# Editing a nanobody against an Arthrobacter DUF7793 protein

The target was a DUF7793 domain-containing protein from Arthrobacter.

Target sequence: MVDSAVPIPDETATAADDCVSEPRESHAEVYQDDGHVTIVLPAGEVITGGIAAQAAKEFEGLAGTGFSPLLLELTGVESLTRTARKIFGAARNASAVAVVGSSQVDRVIANFLLGGDLPPCPTRYFSSKSDALNWLRGKAR

Starting nanobody, numbered sequentially along the chain: DVQLQESGGGLVQAGGSLRLSCAASGSISSFFEMGWWRQAPGKEREFVARIFSWGTTNLADSVKGRFTISIDSAENTLALQMNRLKPEDTAVYYCFALGESDYWGQGTQVTVSS

In silico complex, binder last:
Amino acid sequence: MVDSAVPIPDETATAADDCVSEPRESHAEVYQDDGHVTIVLPAGEVITGGIAAQAAKEFEGLAGTGFSPLLLELTGVESLTRTARKIFGAARNASAVAVVGSSQVDRVIANFLLGGDLPPCPTRYFSSKSDALNWLRGKAR
Amino acid sequence: DVQLQESGGGLVQAGGSLRLSCAASGSISSFFEMGWWRQAPGKEREFVARIFSWGTTNLADSVKGRFTISIDSAENTLALQMNRLKPEDTAVYYCFALGESDYWGQGTQVTVSS
Repeated sequence: MVDSAVPIPDETATAADDCVSEPRESHAEVYQDDGHVTIVLPAGEVITGGIAAQAAKEFEGLAGTGFSPLLLELTGVESLTRTARKIFGAARNASAVAVVGSSQVDRVIANFLLGGDLPPCPTRYFSSKSDALNWLRGKAR
Repeated sequence: DVQLQESGGGLVQAGGSLRLSCAASGSISSFFEMGWWRQAPGKEREFVARIFSWGTTNLADSVKGRFTISIDSAENTLALQMNRLKPEDTAVYYCFALGESDYWGQGTQVTVSS
């Protein structure tokens, strides 16, 4: 919340209520990268079945009828629900999954994810995005 | 709480067909996934087929080309059409739904006689 010093148009303030309740709490970023699809889970959020379903749907849209390597960034998420874990484990269009975090908390959350049913493809945790990308590039061939 | 009730099981000769239905007490649109699992005597429960809320389906390799999974939104039911049945398809078939929690039906027996 910015104190009245910032020259923000007054009319945009009436829309701030909608913005606060929607964008960051409801979705993951999913996009096509060079040679793989990336999913960035929202930092500071509980990753729910709804977020996981949205991510899975968009991943499948980008992978199409084929298979794609997947980079899953879970850095900074608060937690992962059992339902979200099940949705991620049901993925079938991934040729390999690299899971990326950075903190001890991230590793614990990743271990919870990896302790469930996994996609029928190589899946591995990395604490370095560059290591994850190198591994993913090797699995994509 | 959500309840799932299977129907349509029974005894059928090898090569025959059977259609299983699963009625849900809550709206099917509220689930992320629905599906069918089966358990034969002495074996672990195994995946058969699933359908996600966005329409994508997956089938186990052992049933691809023979089984079809679908949702009837108007009837609020999940269906499994089973064709060219084999004795190894003999099992109790369970309806499964994934929402905020896991929901399982009580199961319906399918017996395929040789």

Every structure and every effect on binding described here was predicted by computation, not measured.

1. The first round made the edit Phe32→His in the binder's CDR1, and the result was inferior to the starting design by the score. Phe32 had lain against the target's Gly49, Gly50, Ala53, Thr83 and Ile87, all in helices, whereas histidine lost Gly50 and Thr83. Glycine and alanine leave a helix surface exposed, and the smaller ring probably covered it less well. The starting design remained the parent, the best design so far.

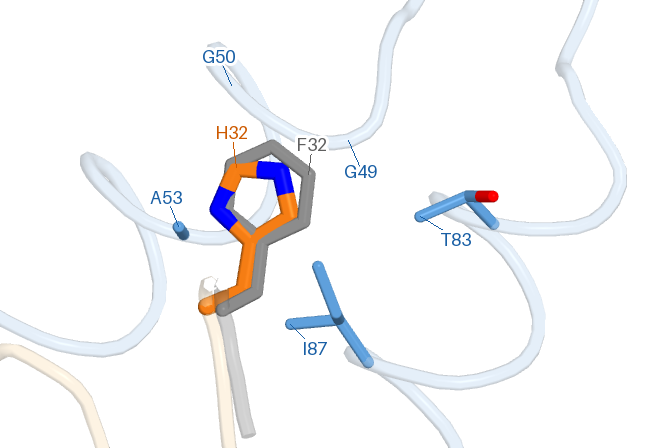
Phe32→His beside target Gly49, Gly50, Ala53, Thr83 and Ile87, with the old side chain gray, the new one orange and target residues blue. In every panel, a dashed line is a polar contact in that particular model; the description keeps to bonds found in a majority of the models.

2. Asp102→Glu, in CDR3, scored about level with the parent and was not kept. Both acids rested against the target's Lys86 and formed a salt bridge with it. Lysine is flexible, which may explain why an extra methylene in its partner mattered so little.

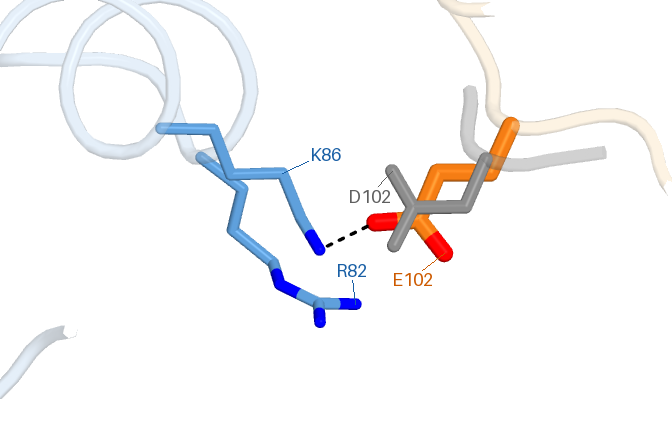
Asp102→Glu with target Arg82 and Lys86.

3. Leu98→Val, also in CDR3, was far inferior by the score. Leucine had fitted against the target's Thr83 and Lys86, but the valine variant could not be placed reliably. Valine is shorter and branches next to the backbone, so it may have failed to reach that helix.

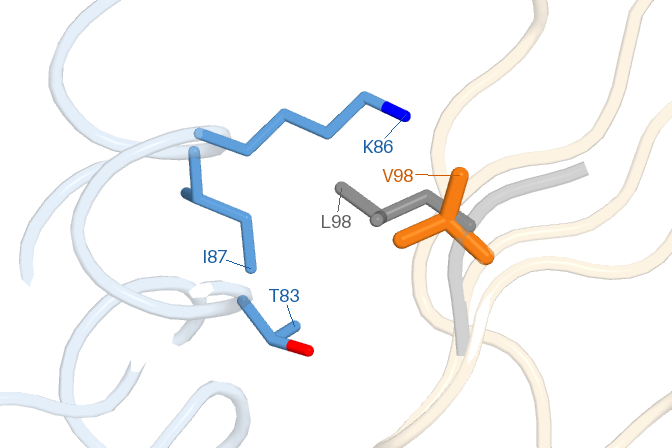
Leu98→Val with target Thr83, Lys86 and Ile87.

4. The CDR2 edit Arg50→Tyr gave a design inferior to the parent. Arginine had sat near another positive charge, the target's Arg92. Tyrosine removed that pairing, leaned on target Ala90 and hydrogen-bonded to its backbone. These changes looked favorable, so the contacts did not explain the result.

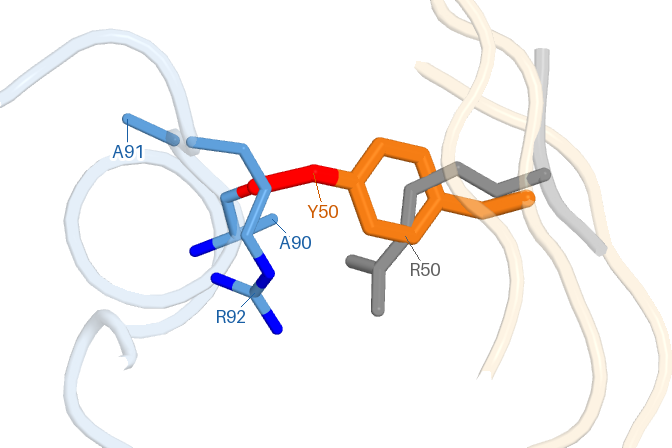
Arg50→Tyr with target Ala90, Ala91 and Arg92.

5. With Trp54→Val in CDR2, the score was far inferior. Tryptophan had stretched along a target helix, over Ala53, Ala56, Lys57 and Glu60, and donated a hydrogen bond to Glu60. No dependable complex emerged with valine, plausibly because it offered neither the broad ring nor the donor.

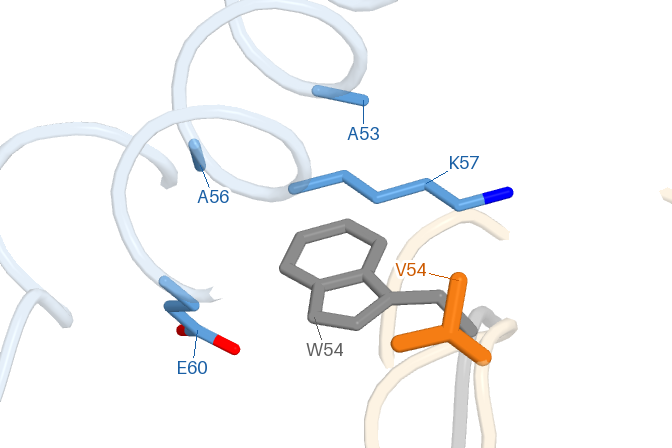
Trp54→Val, laid onto the parent's pose, with target Ala53, Ala56, Lys57 and Glu60.

6. Phe52→Trp, in CDR2, was superior by the score. Phenylalanine had met only the target's Ala90, while tryptophan also reached Ile87. The larger ring probably buried more of this nonpolar patch, part of which the binder's Phe32 already touched. The variant became the parent.

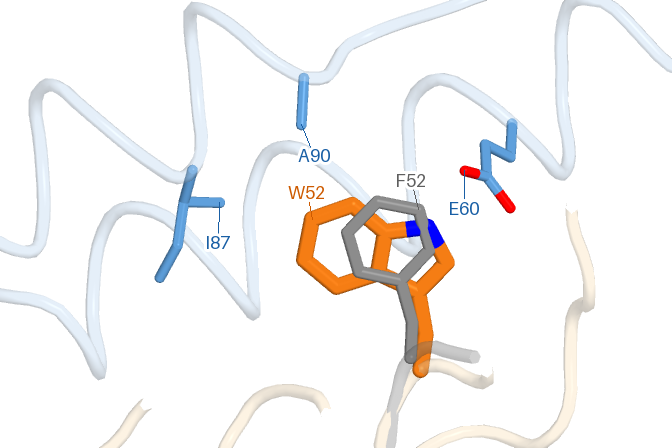
Phe52→Trp with target Glu60, Ile87 and Ala90.

7. Asp102→Glu, made on the new parent, left the score essentially unchanged. Here aspartate had formed salt bridges with both Arg82 and Lys86 of the target. Glutamate held only Lys86, which suggested that the Arg82 bridge added little. Asp102 stayed.

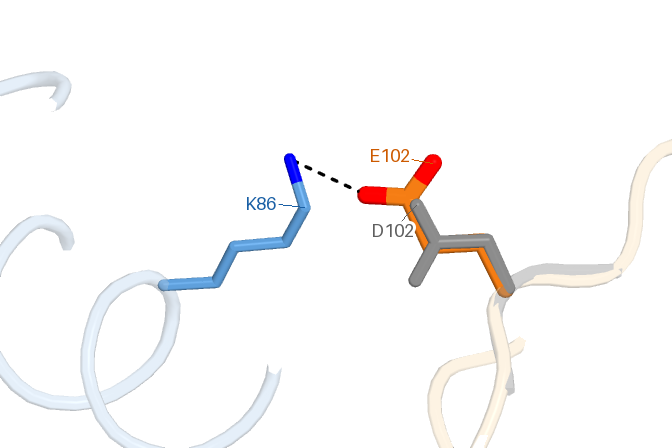
Asp102→Glu with target Lys86, the old binder laid onto the new pose.

8. Gly99→Ser in CDR3 came out on a par with the parent and was not carried forward. Either residue hydrogen-bonded to the target's Thr83 through its own backbone. Such a bond needs no particular side chain, and serine added no contact.

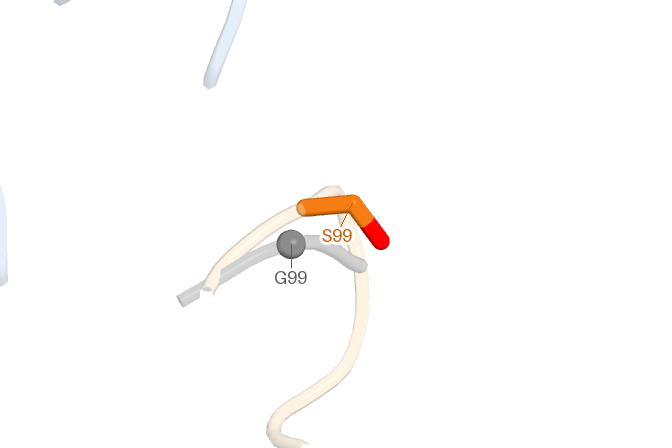
Gly99→Ser, with no target residue near enough to draw.

9. The charge reversal Glu100→Arg in CDR3 proved inferior by the score. Glu100 had made a backbone hydrogen bond to the target's Thr83. With arginine the binder moved, the bond disappeared, and the residue only grazed target Val2, Asp3, Val6 and Thr83. A side-chain edit could thus disturb a backbone contact, probably by changing how the binder sat.

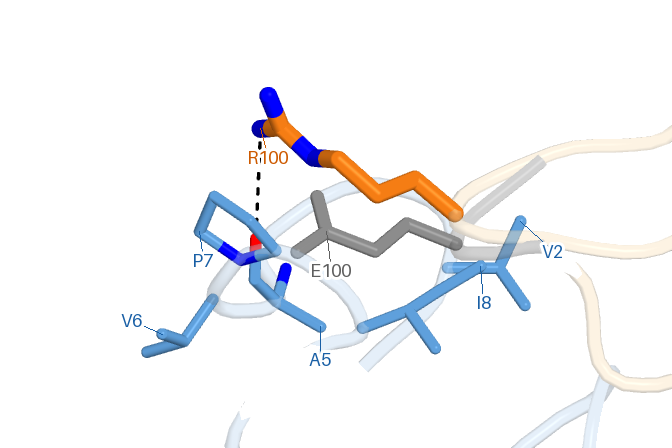
Glu100→Arg with target Val2, Ala5, Val6, Pro7 and Ile8, the old binder laid onto the new pose.

10. Phe32→Leu in CDR1 was far inferior to the parent. The phenyl ring had spanned the target's Gly49, Gly50, Ala53, Thr83 and Ile87, whereas the leucine variant found no convincing placement. Leucine is nonpolar too, so hydrophobicity alone seemed insufficient, and the ring's size and flatness may have mattered.

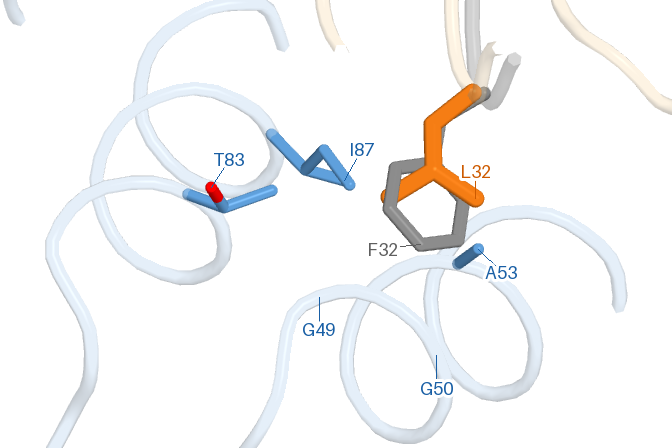
Phe32→Leu with target Gly49, Gly50, Ala53, Thr83 and Ile87.

11. This round repeated Arg50→Tyr with the binder's Trp52 present, and the score was far inferior. Tyrosine again removed the positive charge near target Arg92 and bonded to the backbone of Ala90, but no longer nestled against that alanine. Competition for space with Trp52 might have accounted for the larger loss than in round 4.

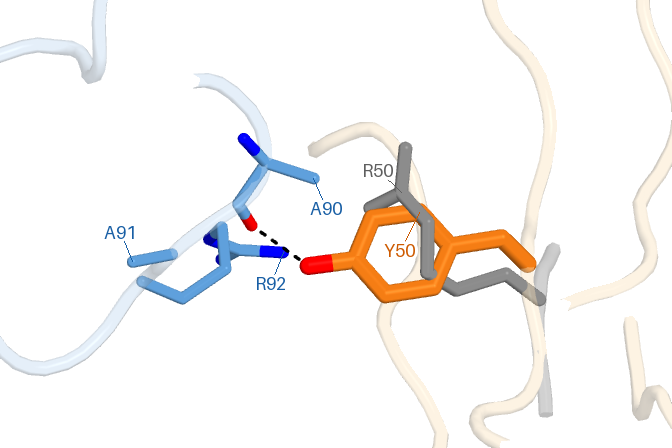
Arg50→Tyr with target Ala90, Ala91 and Arg92.

12. By the score, Trp54→Phe in CDR2 was far inferior. Tryptophan had covered the target's Ala53, Ala56 and Lys57 and hydrogen-bonded to Glu60; with phenylalanine, the binder's position became uncertain. Taken with the valine result, this pointed to a need for the indole's size, its NH donor, or both.

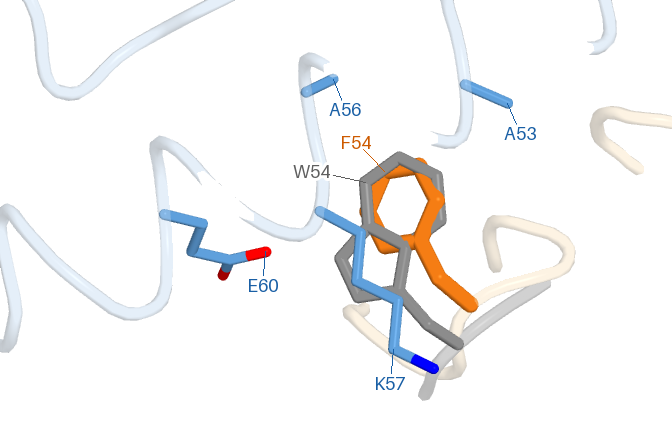
Trp54→Phe with target Ala53, Ala56, Lys57 and Glu60.

13. Thr56→Val in CDR2 yielded a design far inferior to the parent. Both residues touched the target's Glu60, but only threonine hydrogen-bonded to it. Valine has nearly the same shape, with a methyl in place of the hydroxyl, so the lost bond to the carboxylate was the likely cause.

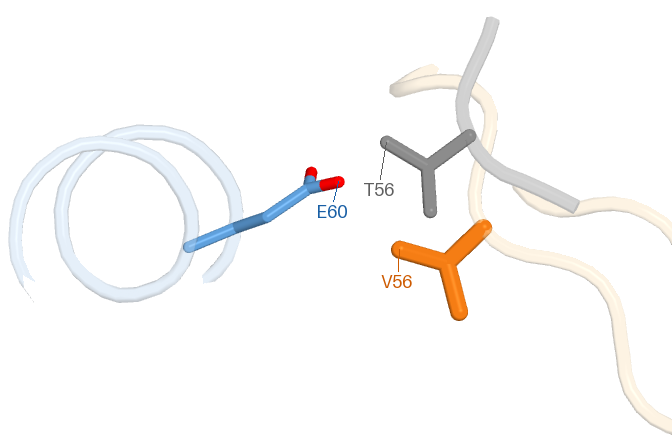
Thr56→Val with target Glu60.

14. The score for Leu98→Phe in CDR3 was far inferior. Phenylalanine kept leucine's contacts with target Thr83 and Lys86, but the binder was displaced, and its Gly99 and Glu100 lost their backbone hydrogen bonds to Thr83. Since smaller valine had also fared badly, the site appeared to require a close match in size and shape.

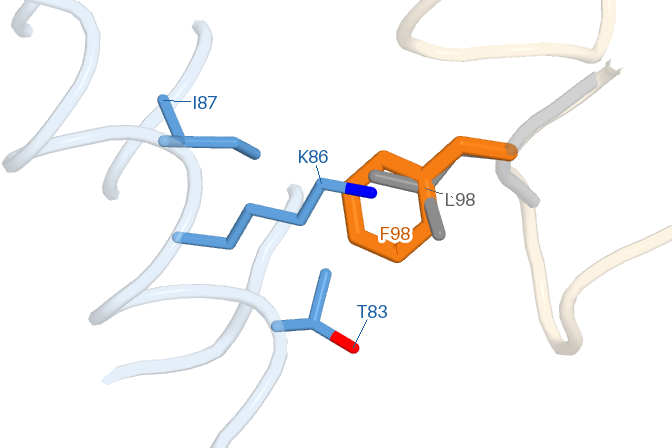
Leu98→Phe with target Thr83, Lys86 and Ile87, the old binder laid onto the new pose.

15. Glu33→Leu in CDR1 was superior by the score, and the variant became the parent. Glutamate had made no consistent contact with the target, and leucine only brushed its Ala90. So light a touch hardly explained the gain, although removing a charge beside a nonpolar patch may have made that patch easier to bury.

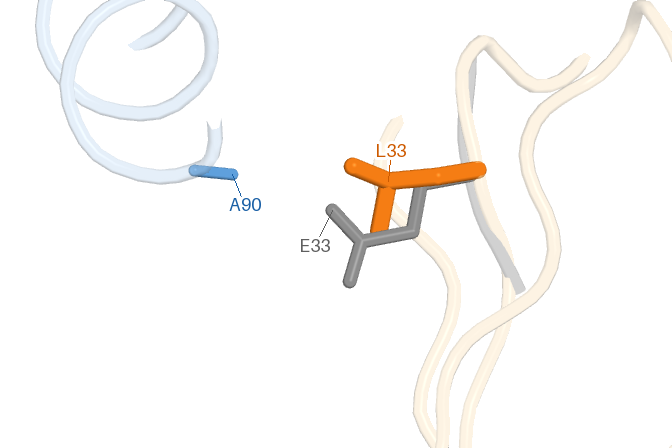
Glu33→Leu with target Ala90.

16. Asp102→Ala in CDR3 turned out inferior to this parent. Aspartate had lain against the target's Lys86 in a salt bridge, while alanine scarcely reached it. Because glutamate had been tolerated twice, an acid able to reach the lysine seemed more important than its exact length.

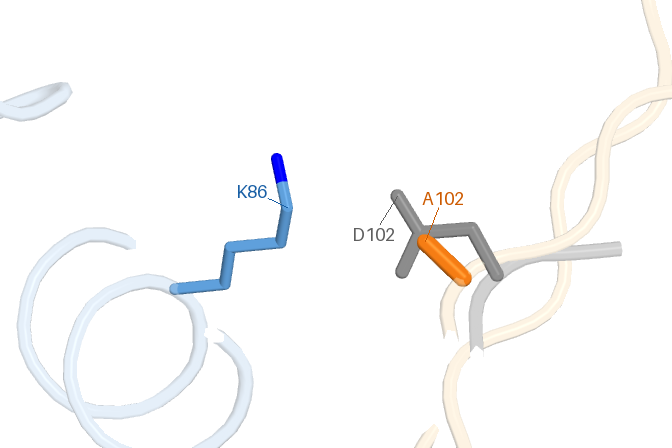
Asp102→Ala with target Lys86.

17. Phe32→Asn in CDR1 earned an inferior score. Asparagine retained the target's Ala53 and Ile87 but gave up Gly49, Gly50 and Thr83, so reduced coverage was again a plausible cause. The contacts did not show why polar asparagine and histidine cost less than leucine, and each had been tried on a different parent.

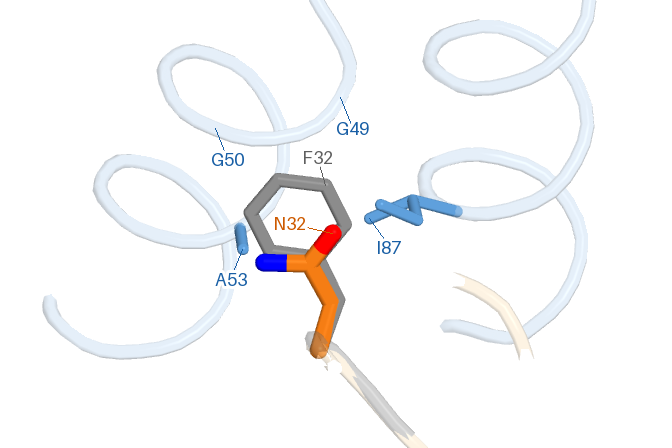
Phe32→Asn with target Gly49, Gly50, Ala53 and Ile87, the old binder laid onto the new pose.

18. Arg50→Ser in CDR2 was inferior by the score. In this parent, arginine rested on the target's Ala90 while still lying near Arg92, and serine made no lasting contact. Lost packing may have contributed, but tyrosine had touched Ala90 in round 4 and still lost ground, so arginine's advantage remained partly unexplained.

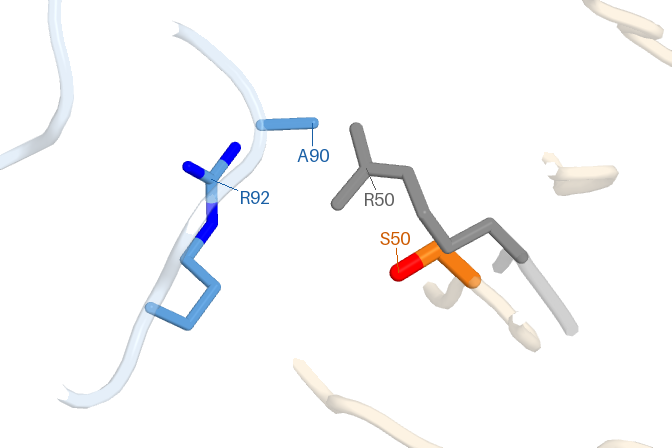
Arg50→Ser with target Ala90 and Arg92.

The best design was the one from round 15, carrying Glu33→Leu and Phe52→Trp. It was far superior to the starting nanobody by the score, and its interface was predicted with confidence.

Final sequence: DVQLQESGGGLVQAGGSLRLSCAASGSISSFFLMGWWRQAPGKEREFVARIWSWGTTNLADSVKGRFTISIDSAENTLALQMNRLKPEDTAVYYCFALGESDYWGQGTQVTVSS

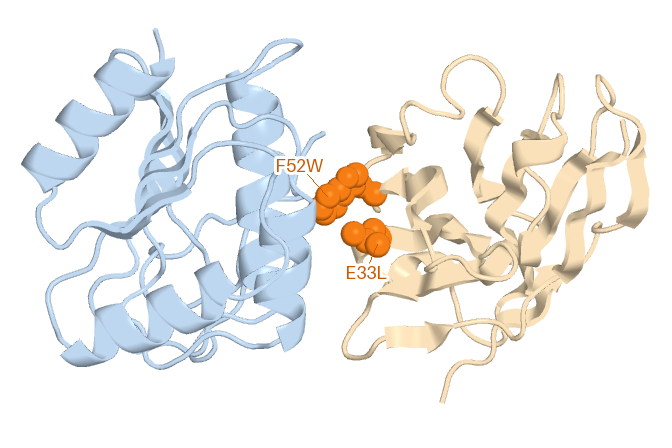
The whole final complex, with the target pale blue, the binder pale orange and the changed side chains, Leu33 and Trp52, as orange spheres.

The predictions favored a binder that laid large aromatic side chains on the target's helices. These were Phe32 over the patch around target Gly49, Ala53 and Ile87, Trp52 on target Ile87 and Ala90, and Trp54 along the target helix from Ala53 to Glu60. They also favored hydrogen-bond donors for target Glu60, supplied by the binder's Trp54 and Thr56.

In CDR3, the preference was for leucine at position 98, against target Thr83 and Lys86, and for either acid at 102 to pair with that lysine. Position 99 accepted glycine or serine, and glutamate was preferred to arginine at 100, although the backbone bonds from these two positions were not among the final design's main contacts. Elsewhere on the binder, leucine was preferred to glutamate at 33, and Asn58, which was never edited, lay against target Arg92.

The edits to avoid, by these predictions, were shrinking the rings at binder positions 32 and 54, removing the hydroxyl at 56, changing the bulk at 98 and dropping the charge at 102. Replacing the binder's Arg50 with tyrosine or serine was also disfavored, however unpromising its place beside the target's Arg92 looked.